User: The target is DNA-binding protein HU from Lactococcus: MANKKDIVTEVAKKSHVTFKEAEVIVNNLLIEITETLIKGDAVKLTGFGKFEVRKRAERVGRNINTGETIKIKSTISPFFVPGTILNNAVKSGQKK

The starting antibody Fv is: VH: QVQLVQSGAEVKKPGSSVKVSCKASGGSNDFYKIHWVRQAPGQGLEYLGYIFHLFLNPNYNEKFKGRVTITADKSTSTAYMELSSLRSEDTAVYYCARVSPGYGYRYDFYWGQGTMVTVSS VL: DVVMTQSPLSLPVTLGQPASISCRSSQSLIDSSGYNDFYWFQQRPGQSPRRLIYKASDRDSGVPDRFSGSGSGTDFTLKISRVEAEDVGVYYCMQDLRRRLTFGQGTKLEIK

Folding the sequences together gives this model.
Amino acid sequence: MANKKDIVTEVAKKSHVTFKEAEVIVNNLLIEITETLIKGDAVKLTGFGKFEVRKRAERVGRNINTGETIKIKSTISPFFVPGTILNNAVKSGQKK
Amino acid sequence: QVQLVQSGAEVKKPGSSVKVSCKASGGSNDFYKIHWVRQAPGQGLEYLGYIFHLFLNPNYNEKFKGRVTITADKSTSTAYMELSSLRSEDTAVYYCARVSPGYGYRYDFYWGQGTMVTVSS
Amino acid sequence: DVVMTQSPLSLPVTLGQPASISCRSSQSLIDSSGYNDFYWFQQRPGQSPRRLIYKASDRDSGVPDRFSGSGSGTDFTLKISRVEAEDVGVYYCMQDLRRRLTFGQGTKLEIK
């Protein structure tokens, strides 16, 4: 499994910059995506995918043990939605 | 509850350097910035730059780039601001401020108590 | 850089009377989520700044309801409905749209 260090190493090599230069750029990219999501906005990287925040509305459920109705709190979570180009590329890679 | 405690007041000679520390206590979120802001006597607030705690990435106001260095030590939760080649106009109170995500799409701001730096011969 | 311009710079007020401070930004502070990345801070004499208002109009925790913020885009206002002695200090507007904080010049509020 590749980690951030592995990715930064390859980015540095392919971009002809030092590891430290690539690391700063990659870190700043992650920070910008995160801060945008914290504000509730999405980040669309055309041709790759979309980072977004999804809210699951407050709703009513049932306690399966007691049968009692309960209030399920709304939740907020980050999501990555792959674009069609990325999806197709991954599917093609699984073929021989 | 986040608290920021800064190092004590300093008196410096022109041409020297000063390093101000800012120790954070409390809080559970590692995704935050430490900003540095100064205020000369009788003047408004002037921005120096910040450091991201998580990745230790600094960012500087171009006016001070080359004279200011912002660093941090994650093990002690302490950020540092060093200003070199001091001049009399660098006499100011230096503040650190922690900015972190809060609920409801807001950021929480916490300010240190300030550090007086006096530059005189 | 986003320039923040406050008016007035000096604001003498009689105790119990209202006060109003304006701030204008050189560009819109509405982010892609529709929120204003705009803040009001209070600095009492000898103290660190304290946030009063975030998102242009939302009061911070523990801020009395006599403080209110309004405005959007480039024009913002802080109002104090009834000035109290503890309100003496300098008030700053600030923006955080571009991740490099910029401040207004400050408005010194005094009791006359």
């Amino acid at each position: 499994m590749a980690n951030k260090k592995d990715i930064v190493t390859e980015v540095a090599k392919k971009s002809h910059v030092t590891f430290k230069e690539a690391e700063v750029i990659v870190n700043n990219l992650l920070i910008e995506i995160t801060e945008t999501l914290i504000k509730g906005d999405a980040v669309k990287l055309t041709g790759f995918g979309k980072f977004e925040v999804r809210k699951r509305a407050e709703r009513v459920g049932r306690n399966i043990n007691t049968g009692e109705t309960i209030k399920i709190k709304s939740t907020i979570s980050p999501f990555f939605v792959p674009g069609t180009i990325l999806n197709n590329a991954v599917k093609s890679g699984q073929k021989k | 509850q986040v608290q920021l405690v800064q190092s004590g007041a300093e008196v410096k000679k022109p041409g020297s350097s000063v390093k101000v520390s800012c120790k954070a206590s409390g809080g559970s979120n590692d995704f935050y910035k430490i900003h540095w802001v100064r205020q000369a006597p009788g003047q408004g607030l002037e921005y120096l730059g910040y450091i991201f705690h998580l990745f230790l990435n600094p960012n500087y106001n171009e006016k001070f780039k080359g004279r200011v260095t912002i660093t941090a030590d994650k093990s002690t939760s302490t950020a540092y601001m060093e200003l070199s080649s001091l001049r009399s106009e660098d006499t100011a109170v230096y503040y650190c401020a922690r900015v972190s995500p809060g609920y409801g799409y807001r950021y929480d701001f916490y300010w240190g108590q300030g550090t007086m730096v006096t530059v005189s011969s | 850089d986003v320039v923040m311009t406050q008016s007035p710079l000096s604001l003498p007020v009689t105790l119990g009377q209202p006060a109003s401070i304006s701030c204008r930004s050189s560009q819109s502070l509405i982010d892609s989520s529709g929120y204003n990345d705009f803040y009001w801070f209070q600095q009492r004499p000898g103290q660190s700044p304290r946030r009063l208002i975030y998102k242009a109009s939302d009061r911070d925790s523990g801020v009395p309801d006599r403080f209110s913020g309004s405005g959007s885009g480039t024009d913002f206002t802080l109002k104090i409905s009834r000035v109290e002695a503890e309100d003496v200090g300098v008030y700053y507007c600030m923006q955080d749209l571009r991740r490099r904080l910029t401040f207004g010049q400050g408005t010194k509020l005094e009791i006359k």

Model: Every structure and binding effect described here is computed, not measured.

User: Numbering each chain sequentially, with HC and LC marking the antibody's heavy and light chains and target residues left unprefixed, what does HC F31→S/HC F52→M/HC F55→Q do?

Model: This mutant is predicted to weaken binding. In the starting design, HC F31 rests against T34, E35 and I38, HC F52 against I31, and HC F55 against N27, L30 and I31. The mutant cannot be placed reliably, so lost aromatic cover of this helix is only an inference.

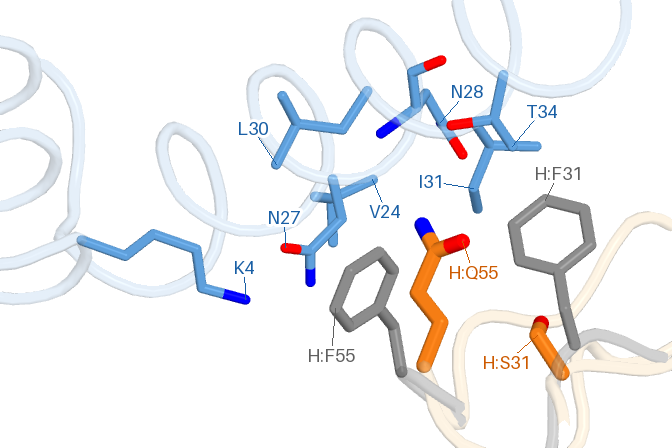
HC F31→S/HC F55→Q overlaid on the earlier pose near N27, L30, I31 and T34, with old side chains gray, new ones orange and target residues blue. Each close-up shows one of several predicted models, with close polar atoms joined by dashes; some don't hold up in repeat predictions, and the text doesn't count them.

User: What about HC F52→N/HC F55→Q?

Model: The pair is also predicted to weaken binding, and its pose is uncertain. HC F31 is intact, suggesting that polar amides in CDR-H2 are poor replacements for rings over hydrophobic L30 and I31.

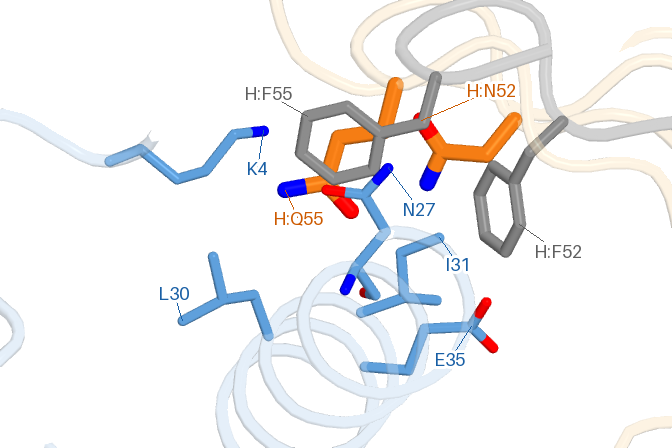
HC F52→N/HC F55→Q beside N27, L30 and I31.

User: How does HC N57→R/HC Y105→F/LC D37→T fare?

Model: Predicted binding is about unchanged. HC R57 keeps the hydrogen bond to N28 but not N27, and HC F105 trades I38 for V53 and I76. LC T37 gives up the salt bridge to K39, while LC Y35 settles against that lysine. Gains and losses may cancel.

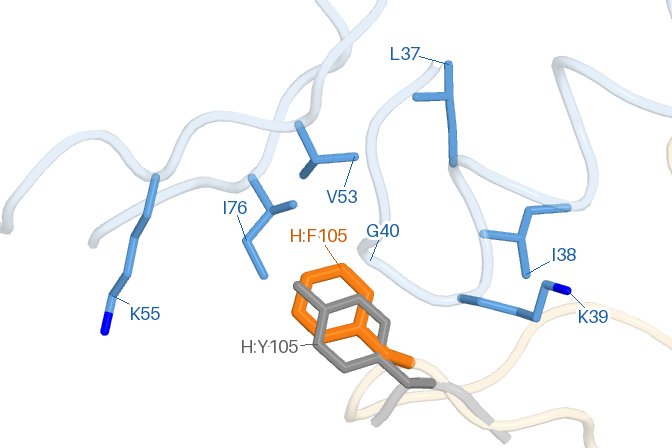
HC Y105→F among I38, K39, G40, V53 and I76.

User: And HC K33→S/HC F52→H?

Model: Binding is expected to stay much the same. HC K33's salt bridge to E35 disappears, as does LC R99's to E32, but HC Y107 gains a hydrogen bond to E35. HC H52 still covers I31, so a smaller, more polar ring seems acceptable.

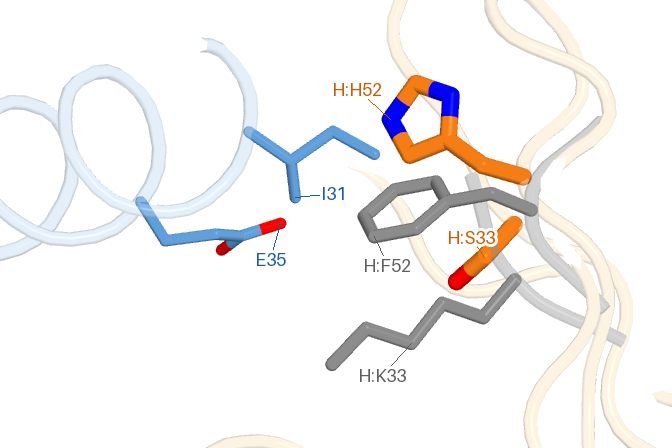
HC K33→S/HC F52→H beside I31 and E35.

User: What happens with HC N57→Q/HC Y107→I?

Model: It makes little difference to predicted binding. HC Q57 lies against V24, N27 and I31, perhaps compensating for the asparagine's lost hydrogen bonds to N27 and N28. HC position 107 only grazes the target with either side chain.

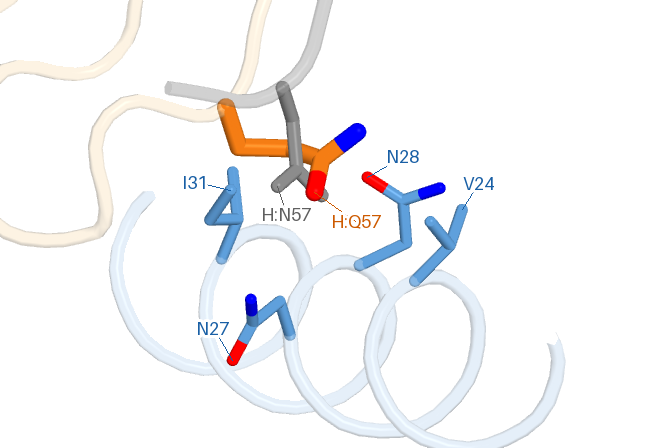
HC N57→Q near V24, N27, N28 and I31.

User: What does LC S33→Q/LC D37→R do?

Model: Modelled binding holds roughly steady, so the start remains the current lead. LC Q33 loses the serine's hydrogen bond to the K39 backbone, and LC R37 replaces a salt bridge with a positive charge near K39. New contacts may offset this: HC Y103 meets G40, HC G104 bonds backbone to backbone with K39, and HC Y105 hydrogen-bonds to D41.

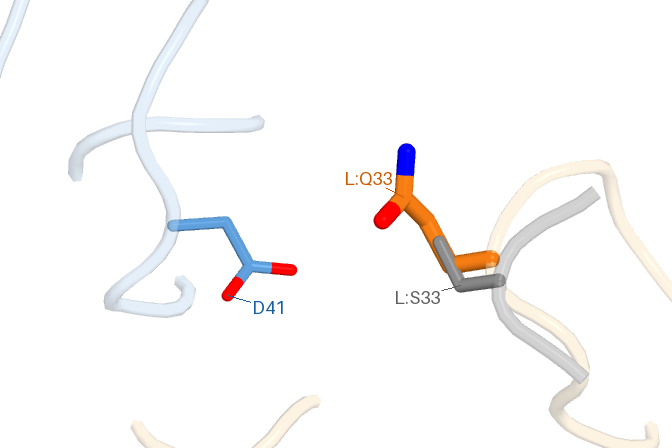
LC S33→Q near D41, with the earlier binder overlaid on the new pose.

User: How about HC K33→W/LC S32→R?

Model: This is predicted to strengthen binding and becomes the current lead. HC W33 exchanges the E35 salt bridge for packing against I31 and E35, while HC Y107 hydrogen-bonds to E35. LC R32 loses the serine's hydrogen bond to D41, and LC S33 picks one up. The broad indole may help bury I31, but neither substitution is isolated.

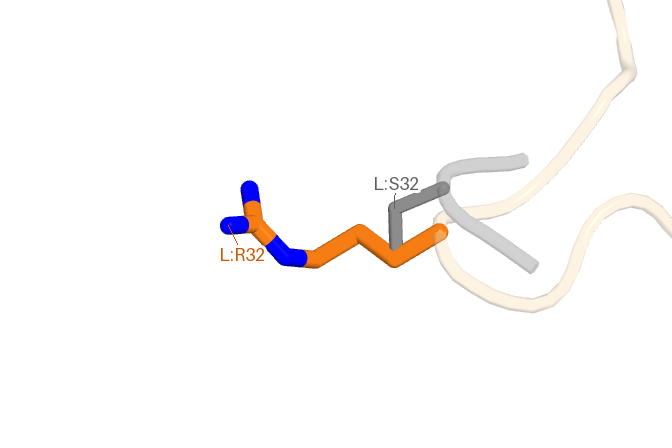
LC S32→R, with the earlier binder overlaid on the new pose and no target residue near enough to draw.

User: What is the effect of HC F31→Y/HC P101→V?

Model: Together they are predicted to weaken binding. In the current lead, HC F31 contacts T34 and HC P101 contacts I38. No dependable pose emerges for the mutant; the added hydroxyl may fit poorly, or losing proline may loosen CDR-H3.

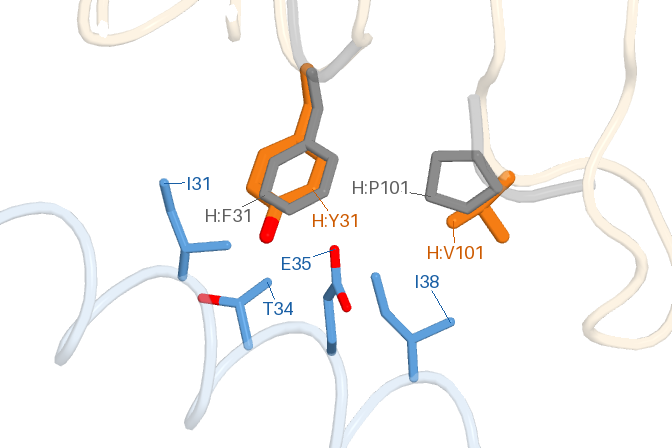
HC F31→Y/HC P101→V near I31, T34, E35 and I38.

User: And HC F52→I/HC P101→L?

Model: Weaker binding is predicted. HC I52 retains I31, and HC L101 reaches beyond I38 to E35 and K39. HC Y107 loses its E35 hydrogen bond, yet other interactions form, including LC R99's salt bridge to E32. The contacts do not readily explain the decline.

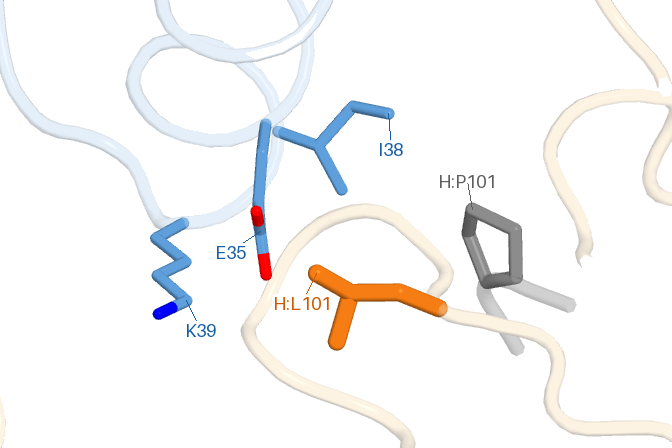
HC P101→L beside E35, I38 and K39.

User: What comes of HC W33→S/LC D96→N?

Model: The combination is predicted to strengthen binding, and both substitutions carry forward. HC S33 relinquishes I31 and E35, but HC F31 now reaches I31, HC P101 reaches E35 and HC Y103 meets G40. LC D31 loses its K39 salt bridge. Neither LC D96 nor LC N96 consistently touches the target, so the benefit may come indirectly from the loops resettling.

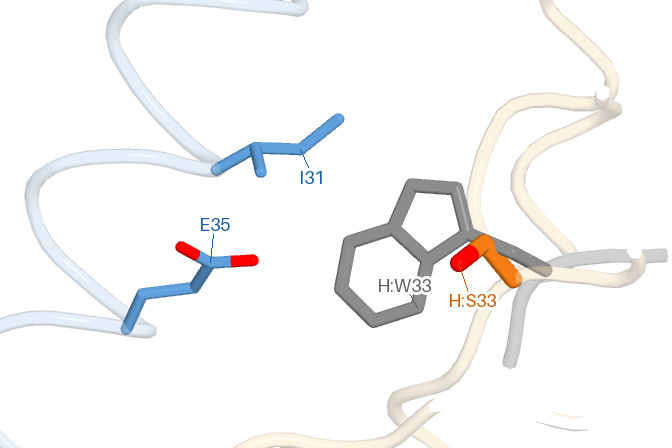
HC W33→S beside I31 and E35.

User: How does HC F55→L/HC G104→F compare?

Model: It is predicted to weaken binding greatly. HC L55 keeps I31 but leaves N27 and L30, and HC F104 loses the glycine's backbone hydrogen bond to K39. Leucine probably covers too little helix, and glycine may permit a turn that phenylalanine resists.

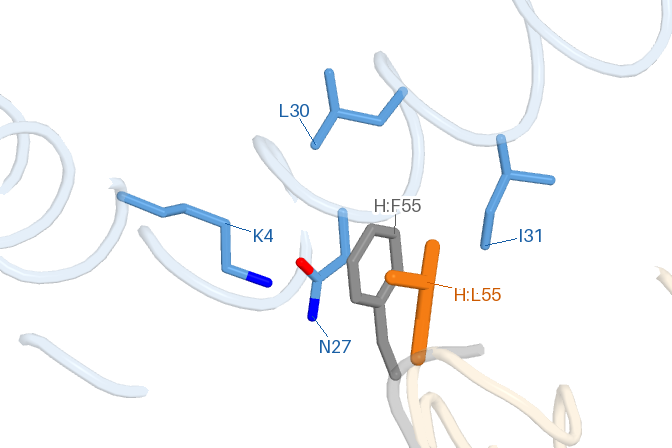
HC F55→L near K4, N27, L30 and I31.

User: What about HC F31→H/HC F55→L/HC Y105→D?

Model: Binding is predicted to weaken. HC H31 preserves the phenylalanine's contacts and adds a hydrogen bond to E35, but HC L55 misses L30. HC D105 stays against K39 while losing the tyrosine's packing and hydrogen bond with D41, which its negative charge may repel.

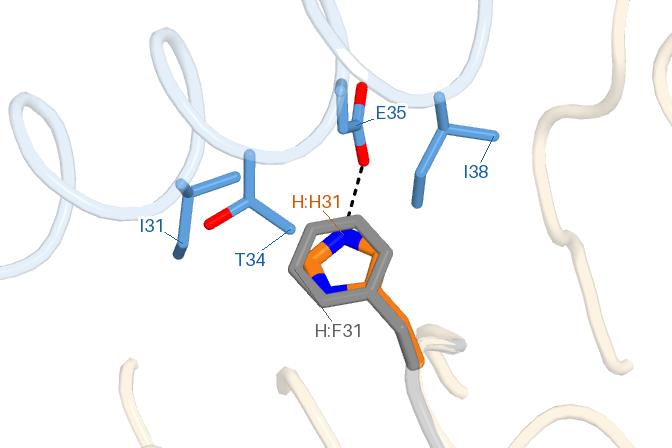
HC F31→H against I31, T34, E35 and I38.

User: And HC S33→W/HC F52→H/HC Y105→G?

Model: These substitutions are predicted to strengthen binding, making this mutant the current lead. HC W33 regains I31 and E35, HC H52 keeps I31, and HC G105 abandons D41 and merely brushes K39. Renewed packing or a freer loop could contribute. Because improved mutants both remove and restore tryptophan, its value may depend on its neighbors.

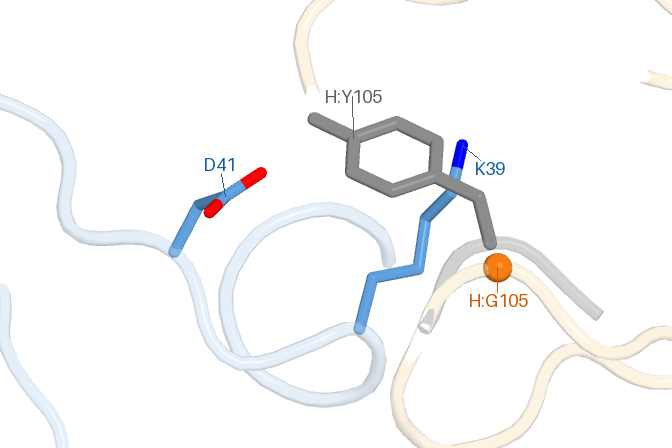
HC Y105→G near K39 and D41.

User: What does HC F31→Q/HC H52→V/HC P101→F do?

Model: Much weaker binding is predicted. The replaced residues together cover I31, T34, E35 and I38, and the mutant has no trustworthy pose. Removing aromatic rings while crowding the proline's site plausibly spoils the fit to the helix.

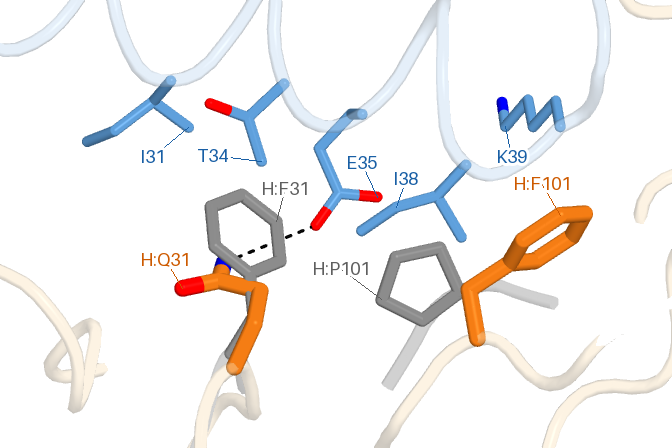
HC F31→Q/HC P101→F near I31, T34, E35, I38 and K39.

User: How does HC Y103→D/HC Y107→H fare?

Model: This pair is predicted to weaken binding. HC D103 leaves G40, and HC H107 keeps the E35 hydrogen bond but loses the K39 bond and the packing against both residues. HC W33 also slips off E35. The tyrosines' reach and surface seem useful here.

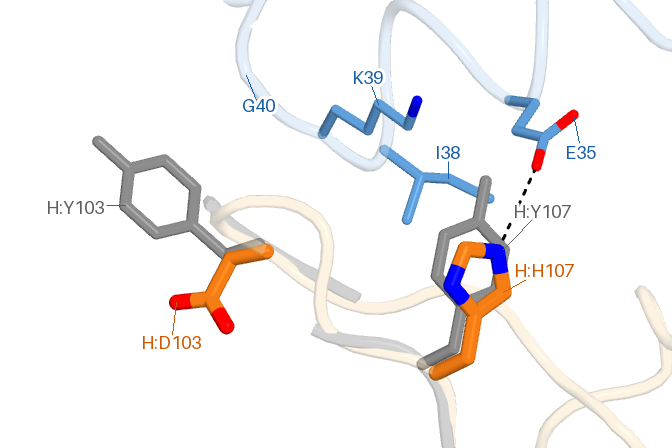
HC Y103→D/HC Y107→H near E35, I38, K39 and G40.

User: Which design is best overall?

Model: The current lead, carrying HC K33→W/HC F52→H/HC Y105→G/LC S32→R/LC D96→N, is predicted to bind far more strongly than the start, with moderate confidence in its modelled interface.

Its sequence is: VH: QVQLVQSGAEVKKPGSSVKVSCKASGGSNDFYWIHWVRQAPGQGLEYLGYIHHLFLNPNYNEKFKGRVTITADKSTSTAYMELSSLRSEDTAVYYCARVSPGYGGRYDFYWGQGTMVTVSS VL: DVVMTQSPLSLPVTLGQPASISCRSSQSLIDRSGYNDFYWFQQRPGQSPRRLIYKASDRDSGVPDRFSGSGSGTDFTLKISRVEAEDVGVYYCMQNLRRRLTFGQGTKLEIK

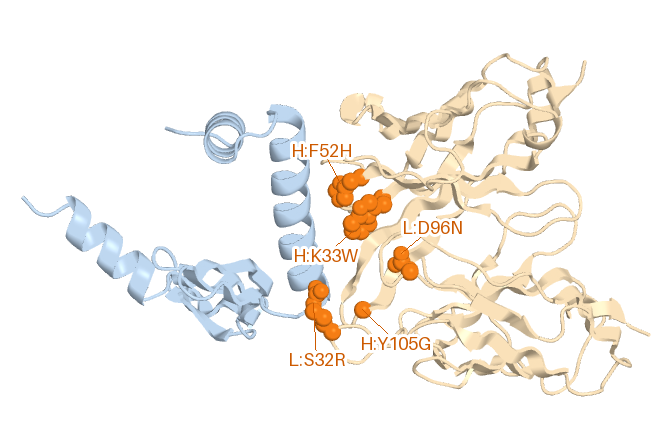
The final complex, with the target pale blue, the binder pale orange and side chains that differ from the start as orange spheres.

User: What does this target want from a binder?

Model: The predictions favor rings along the helix from N27 to I38: phenylalanine at HC 31 and HC 55, histidine or phenylalanine at HC 52, and proline at HC 101. HC W33 adds cover over I31 and E35, although serine is also accommodated.

Around that patch, they favor polar partners. HC N57 hydrogen-bonds to N28 and the V24 backbone, HC Y107 to E35 and K39, LC R32 to T36, and LC S33 to D41. HC G104 meets the K39 backbone, with HC Y103 against G40. LC R99 and LC D31 offer opposite charges to E35 and K39, though some salt bridges appear dispensable.

The predictions disfavor mutants that replace HC F31, HC F55 or HC P101, remove the ring at HC 52, add bulk at HC 104, or swap HC Y103 and HC Y107 together for smaller polar residues. Every mutant combines substitutions, so these preferences remain inferences for any single position.